# Reading an antibody interface on a DUF448 protein

The target is a small DUF448 domain-containing protein from the bacterial family Syntrophomonadaceae. The site is a lysine- and arginine-rich surface near its N-terminus, formed mostly by strands and loops.

Target sequence: MNMARMRKLPLRMCVGCREMKIKKELIRIVRSPDGQIVVDSTGKKAGRGAYICPDLQCFNKAVKSKSIHKALEHDIPAEVLAAIEAKIAGMNS

The binder is an antibody Fv with a heavy chain (HC) and a light chain (LC), numbered sequentially along each chain.

Starting design: VH: DVQLVESGGGLVQPGGSRKLSCAASGFTFGDSDMHWVRQAPEMGLEWVAYISHSGKTKYYGDTVKGRFTISRDNPKNTLFLQMTSLRSEDTAMYYCARGLIIDPDGYIVYDYWGQGTSVTVSS VL: NIMLTQSPSSLAVSAGERVTMSCKSTQSLLDEFDKKNYLAWYQQKPGQSPKLLIYWASTRASGVPDRFTGSGSGTDFTLTINSVQPEDLAVYYCHQSYYLFTFGGGTKLEIK

Every structure and binding outcome here comes from computation, not experiment. Each variant is built on, and compared with, the best design so far, called the parent sequence.

## 1. HC Ser52

What happens when HC serine 52, in CDR-H2, changes to threonine?

Result: The variant is a poorer predicted binder and is set aside. Ser52 hydrogen-bonds to target Glu19, whereas with threonine the complex cannot be modelled reliably. Threonine keeps the hydroxyl, so its extra methyl group may crowd the site.

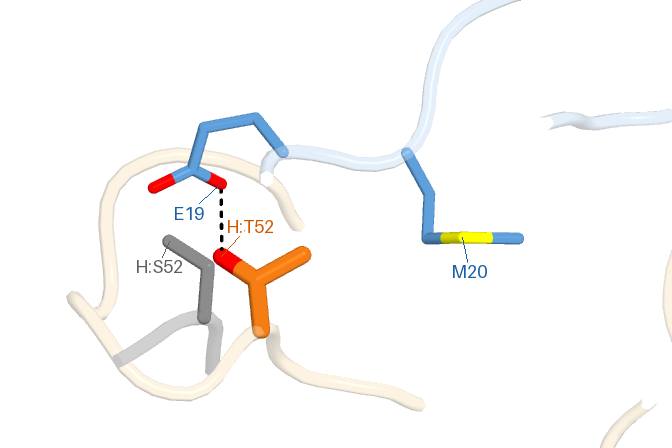
HC serine 52 to threonine near target Glu19 and Met20, with the old side chain gray, the new one orange and target residues blue. Each close-up shows one of several predicted models, with close polar atoms joined by dashes; the text follows the consensus of the predictions, so the two can differ.

## 2. HC Tyr59

What follows from changing HC tyrosine 59, also in CDR-H2, to glycine?

Result: This gives a poorer predicted binder, and the parent sequence stands. Tyr59 rests against target Leu11, and without it no dependable pose emerges. Glycine removes the aromatic surface and may also loosen the backbone.

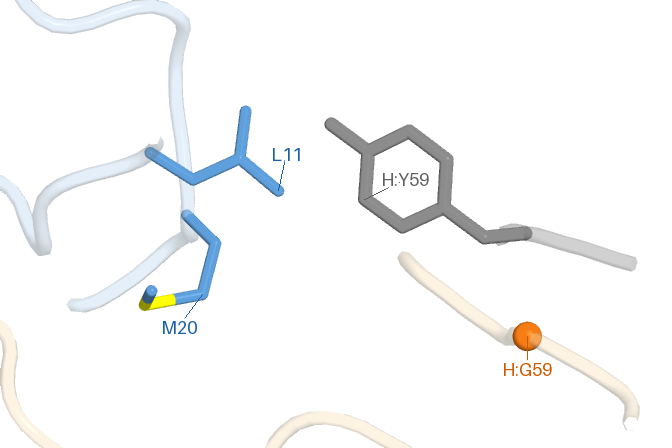
HC tyrosine 59 to glycine, with target Leu11 and Met20.

## 3. HC Asp105

How does the design respond to HC aspartate 105 to methionine, in CDR-H3?

Result: It is a much better predicted binder and becomes the parent sequence. Asp105 makes a backbone hydrogen bond to target Arg12, while Met105 lies against target Tyr51. A flexible, nonpolar side chain plausibly suits this aromatic neighbor better than a carboxylate, which is costly to bury. The gain comes even though HC Pro104 loses contact with target Ala71, and LC Phe33 with target Lys23 and Gly43.

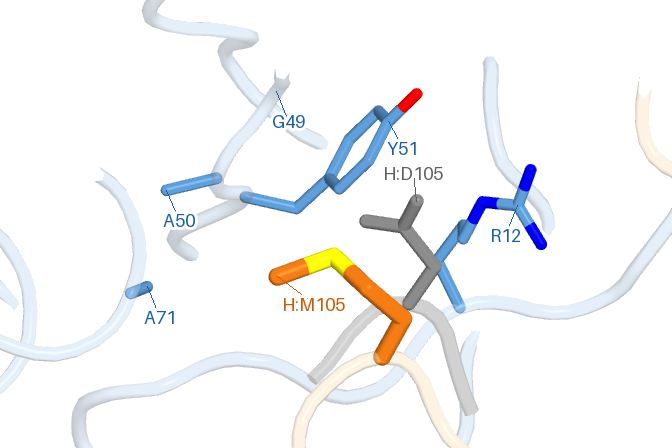
HC aspartate 105 to methionine, with target Arg12, Tyr51 and Ala71.

## 4. HC Gly30, LC Tyr98 and LC Phe101

What comes of combining HC glycine 30 to serine in CDR-H1 with LC tyrosine 98 to leucine and LC phenylalanine 101 to tryptophan in CDR-L3?

Result: Together they make a better predicted binder, and all three carry forward. LC position 98 trades contact with target Pro10 for a backbone-to-backbone hydrogen bond with target Leu11. The larger ring of Trp101 also reaches Leu11, where Phe101 has no stable contact. HC position 30 stays clear of the target throughout.

Nearby, LC Tyr99 gains target Leu9 and LC Phe33 gains target Lys45, while LC Gln27 releases target Lys8. A closer fit around Leu11 may explain the improvement, but this variant cannot divide the credit.

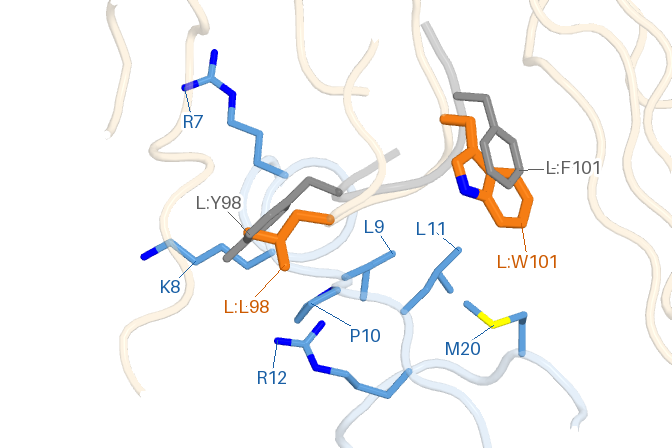
LC tyrosine 98 to leucine and phenylalanine 101 to tryptophan, with target Pro10 and Leu11.

## 5. HC Tyr59, HC Gly106 and LC Phe33

How do HC tyrosine 59 to arginine, HC glycine 106 to proline in CDR-H3, and LC phenylalanine 33 to tyrosine in CDR-L1 fare together?

Result: The combination is a much poorer predicted binder and is dropped. In the parent sequence, Tyr59 hydrogen-bonds to the target's Met20 backbone, Gly106 grazes target Met13 and Met20, and Phe33 meets target Arg28 and Lys44 to Ala46. The variant has no trustworthy pose. Arginine adds positive charge near a basic surface, proline restricts the loop and tyrosine adds a hydroxyl, so any of them could be responsible.

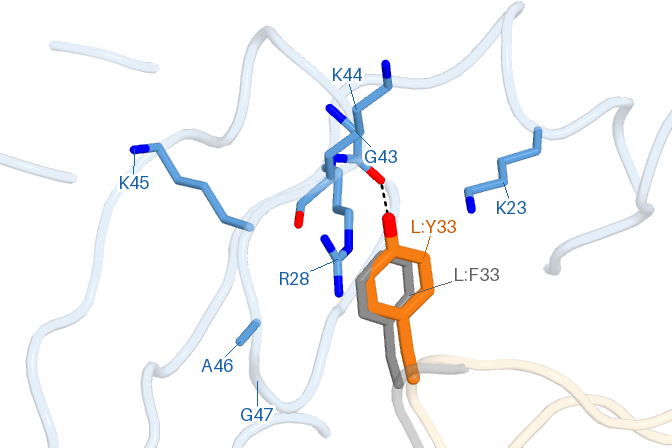
LC phenylalanine 33 to tyrosine, with target Arg28, Lys44, Lys45 and Ala46.

## 6. HC Ser52

What does HC serine 52 to histidine do?

Result: A much poorer predicted binder emerges, so serine stays. His52 hydrogen-bonds to the backbone of target Cys17 and Arg18, but only leans on Glu19, serine's hydrogen-bond partner. HC His53 loses its bond to Cys17, and HC Ser54 its bond to Glu19. The ring seems to disrupt its neighbors, and new contacts from HC Tyr59 and Ile108 to target Met20 do not compensate.

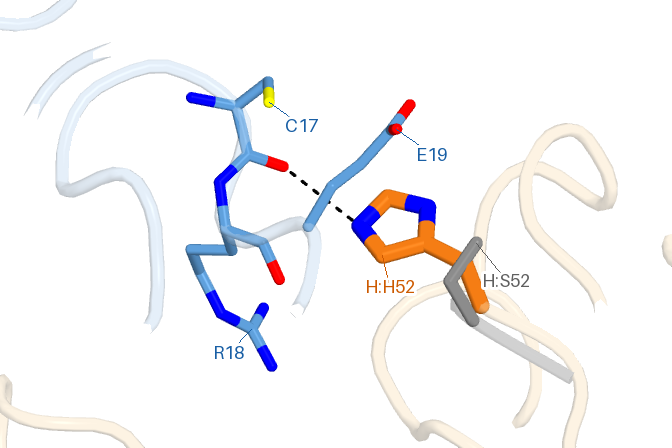
HC serine 52 to histidine, with target Cys17, Arg18 and Glu19.

## 7. LC Tyr99

What is the effect of LC tyrosine 99 to threonine, in CDR-L3?

Result: The variant is a poorer predicted binder and is not kept. Tyr99 spans target Arg7 to Pro10, whereas threonine reaches only Lys8, now also touched by LC Leu100. LC Leu98 and Trp101 lose their hold on target Leu11, and HC Met105 loses a backbone-to-backbone hydrogen bond that the parent sequence makes with target Met13. The broad ring probably helps keep this whole target segment in place.

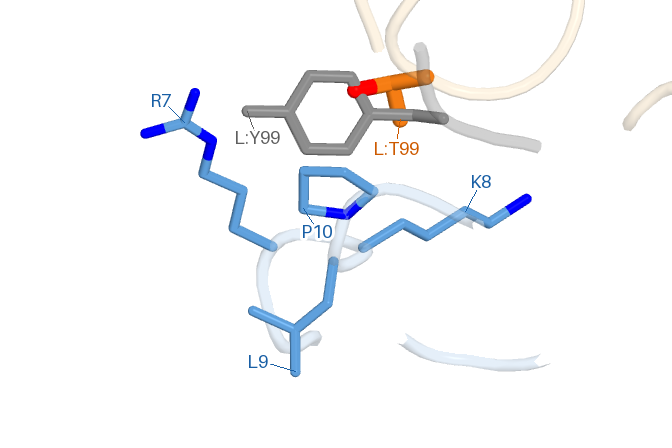
LC tyrosine 99 to threonine, with target Arg7, Lys8, Leu9 and Pro10.

## 8. HC Gly106

Where does HC glycine 106 to phenylalanine lead?

Result: It leads to a poorer predicted binder, leaving the parent sequence unchanged. Glycine only brushes target Met13 and Met20, while phenylalanine presses against target Arg12. HC Ile108 also gains target Met20, and LC Phe33 gains target Gly47. These added contacts do not explain the decline; perhaps the loop needs glycine's backbone freedom.

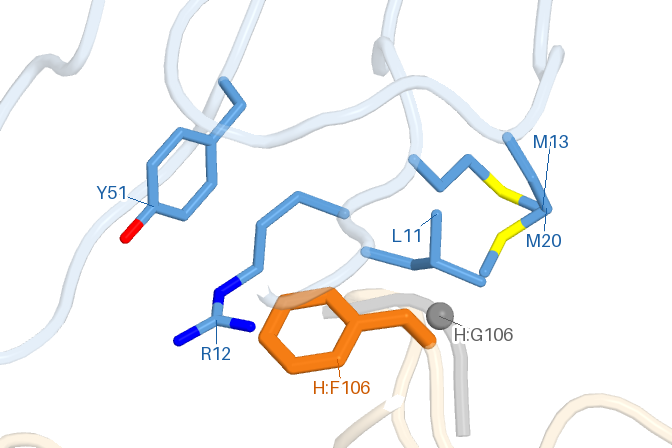
HC glycine 106 to phenylalanine, with target Arg12, Met13 and Met20.

## 9. HC Thr28, LC Ser97 and LC Trp101

What happens with HC threonine 28 to asparagine in CDR-H1, plus LC serine 97 to asparagine and LC tryptophan 101 to leucine in CDR-L3?

Result: This set is a much poorer predicted binder and is discarded. Its placement on the target is uncertain. Of the original residues, only Trp101 steadily touches the target, at Leu11. Losing that ring is a reasonable suspect, though either asparagine could disturb its loop.

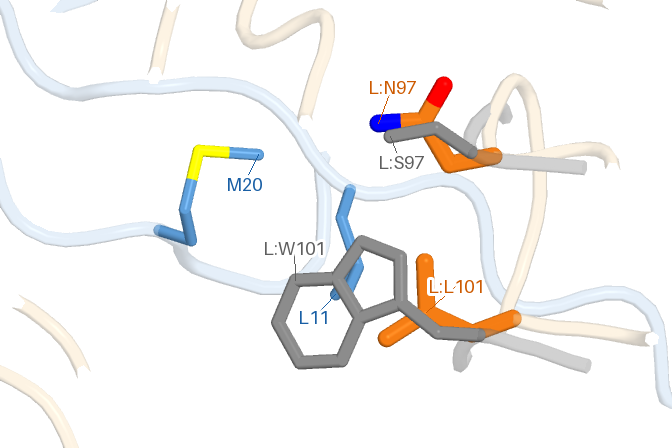
LC tryptophan 101 to leucine and serine 97 to asparagine, with target Leu11 and Met20.

## 10. HC Ser54

How does HC serine 54 to glycine, in CDR-H2, compare?

Result: Glycine makes a poorer predicted binder, so Ser54 remains. Serine's hydrogen bond to target Glu19 disappears, and glycine has no lasting contact. HC Ser52 gains packing against Glu19, LC Trp101 reaches target Met20, and HC Tyr50 bonds to the Met20 backbone. Apparently none of this replaces a hydroxyl donating to the carboxylate.

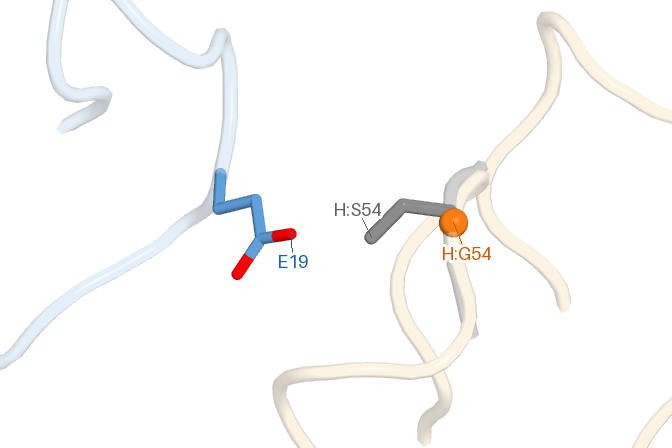
HC serine 54 to glycine, with target Glu19.

## 11. HC Lys56, HC Tyr59 and LC Phe33

What follows when HC lysine 56 to tyrosine, in CDR-H2, joins HC tyrosine 59 to glutamate and LC phenylalanine 33 to tyrosine?

Result: The outcome is a much poorer predicted binder, and none of the substitutions is retained. No reliable complex is found. In the parent sequence, Lys56 skims target Glu19, Tyr59 bonds to the target's Met20 backbone, and Phe33 lies against target Arg28 and the Lys44 loop. Glutamate cannot ordinarily donate Tyr59's hydrogen bond, but the other substitutions may share the blame.

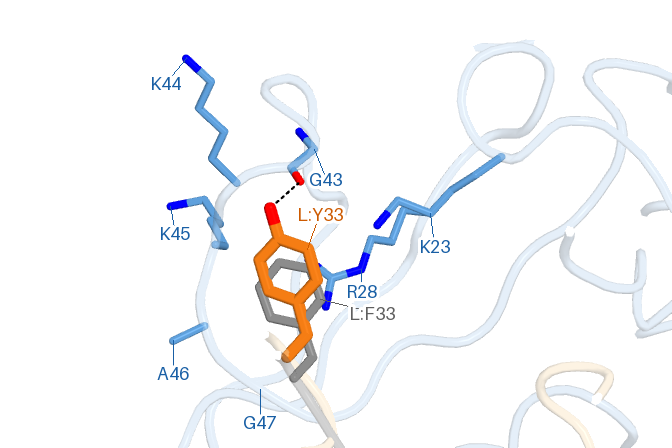
LC phenylalanine 33 to tyrosine, with target Arg28 and the loop from Gly43 to Gly47.

## 12. HC Asp31

What does HC aspartate 31 to glutamate, in CDR-H1, bring?

Result: The variant is a comparable predicted binder, and the parent sequence is kept. Asp31 makes a backbone hydrogen bond to target Arg18. Glu31 keeps the charge but has no persistent contact, while HC Ile108 gains target Met20. Either the lost bond matters little or the new contact offsets it.

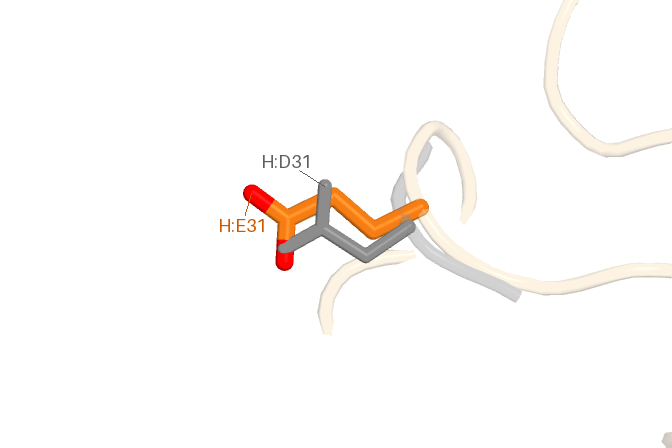
HC aspartate 31 to glutamate, with no target residue close enough to be drawn.

## 13. HC Ser52

How does HC serine 52 to leucine fare?

Result: This is a much poorer predicted binder, and serine again stays. Leucine cannot supply serine's hydrogen bond to target Glu19, and no credible pose is obtained. With threonine and histidine also scoring below serine, the position appears to need both polarity and small size.

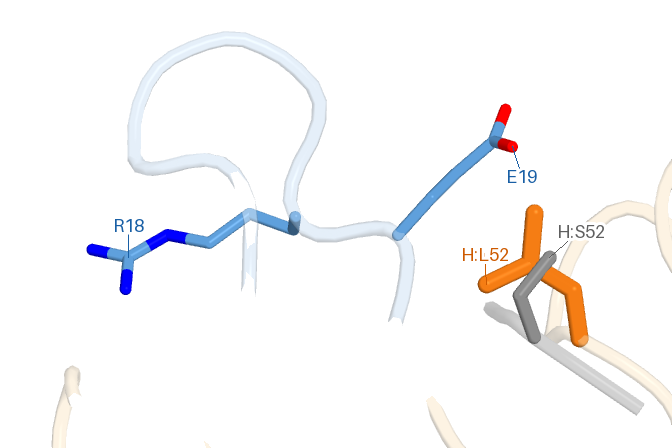
HC serine 52 to leucine, with target Arg18 and Glu19.

## 14. LC Trp101

What happens on changing LC tryptophan 101 to tyrosine?

Result: Tyrosine yields a poorer predicted binder and is not adopted. It scarcely reaches target Leu11, against which tryptophan sits. The backbone bonds from LC Leu98 to Leu11 and from HC Met105 to target Met13 also vanish. This single substitution suggests that tryptophan's larger ring helps seat the target strand.

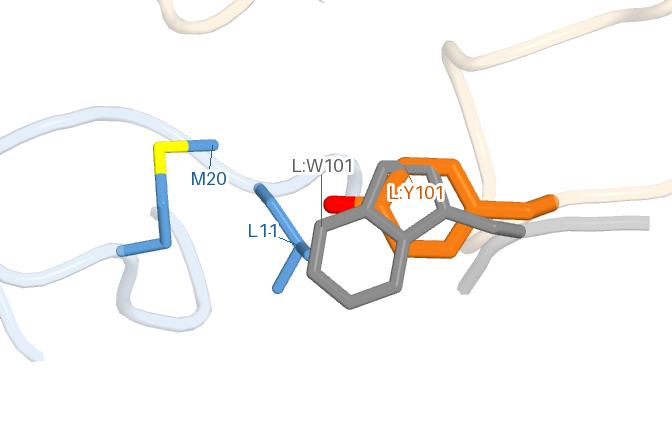
LC tryptophan 101 to tyrosine, with target Leu11 and Met20.

## 15. HC Pro104

What is the effect of HC proline 104 to alanine, in CDR-H3?

Result: The variant is a better predicted binder and takes over as the parent sequence. Both proline and alanine touch target Ala71 here, and HC Tyr59 gains packing against target Met20. The local contacts say little about why; removing proline's constraint may let the loop settle more comfortably.

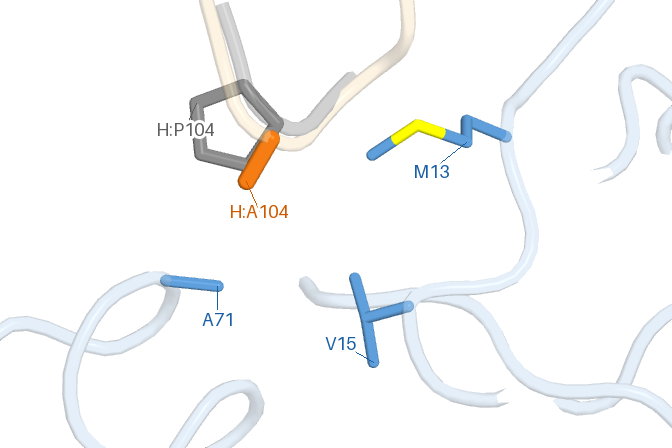
HC proline 104 to alanine, with target Met13, Val15 and Ala71.

## 16. HC Gly106

How does the design respond to HC glycine 106 to alanine?

Result: It is a poorer predicted binder, so glycine remains. Alanine contacts target Arg12 and Met20, where glycine only skirts Met13 and Met20, but HC Met105 loses its backbone bond to target Met13. Since both a methyl group and a phenyl ring are unfavorable, the loop probably needs glycine's flexibility or lack of bulk.

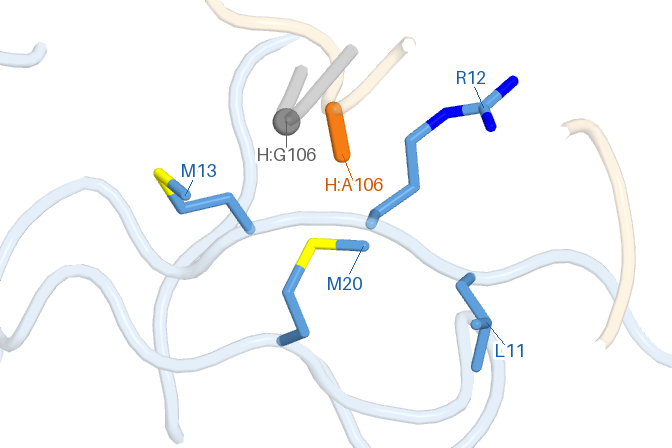
HC glycine 106 to alanine, with target Arg12, Met13 and Met20.

## What this target wants from a binder

Variant 15 is the best overall, a much better predicted binder than the starting design, with a confidently modelled interface. It carries HC Ser30, Ala104 and Met105, and LC Leu98 and Trp101.

Final design: VH: DVQLVESGGGLVQPGGSRKLSCAASGFTFSDSDMHWVRQAPEMGLEWVAYISHSGKTKYYGDTVKGRFTISRDNPKNTLFLQMTSLRSEDTAMYYCARGLIIDAMGYIVYDYWGQGTSVTVSS VL: NIMLTQSPSSLAVSAGERVTMSCKSTQSLLDEFDKKNYLAWYQQKPGQSPKLLIYWASTRASGVPDRFTGSGSGTDFTLTINSVQPEDLAVYYCHQSLYLWTFGGGTKLEIK

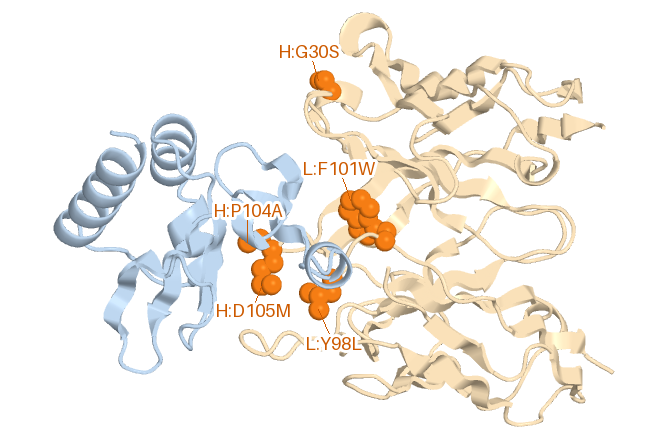
The final complex, with the target pale blue, the binder pale orange and side chains that differ from the start as orange spheres.

Around target Glu19, the predictions favor small hydroxyl side chains at HC Ser52 and Ser54, joined by HC Thr57. Next to them, HC His53 bonds to the target's Cys17 backbone.

Along target Lys8 to Leu11, they favor large aromatics at LC Tyr99, LC Trp101 and HC Tyr59, the last also engaging target Met20. LC Leu98 and HC Met105 bond backbone to backbone with target Leu11 and Met13. In CDR-H3, the preferred run is small Ala104, nonpolar Met105 and flexible Gly106.

LC Asp31, in a salt bridge with target Arg12, and LC Phe33, against target Arg28 and Lys44, also contribute contacts, though neither is tested alone.

The predictions argue against enlarging HC Ser52 or Gly106, removing the HC Ser54 hydroxyl, or shrinking the aromatics around target Leu11. Added contacts are a poor guide when they come at the cost of existing hydrogen bonds.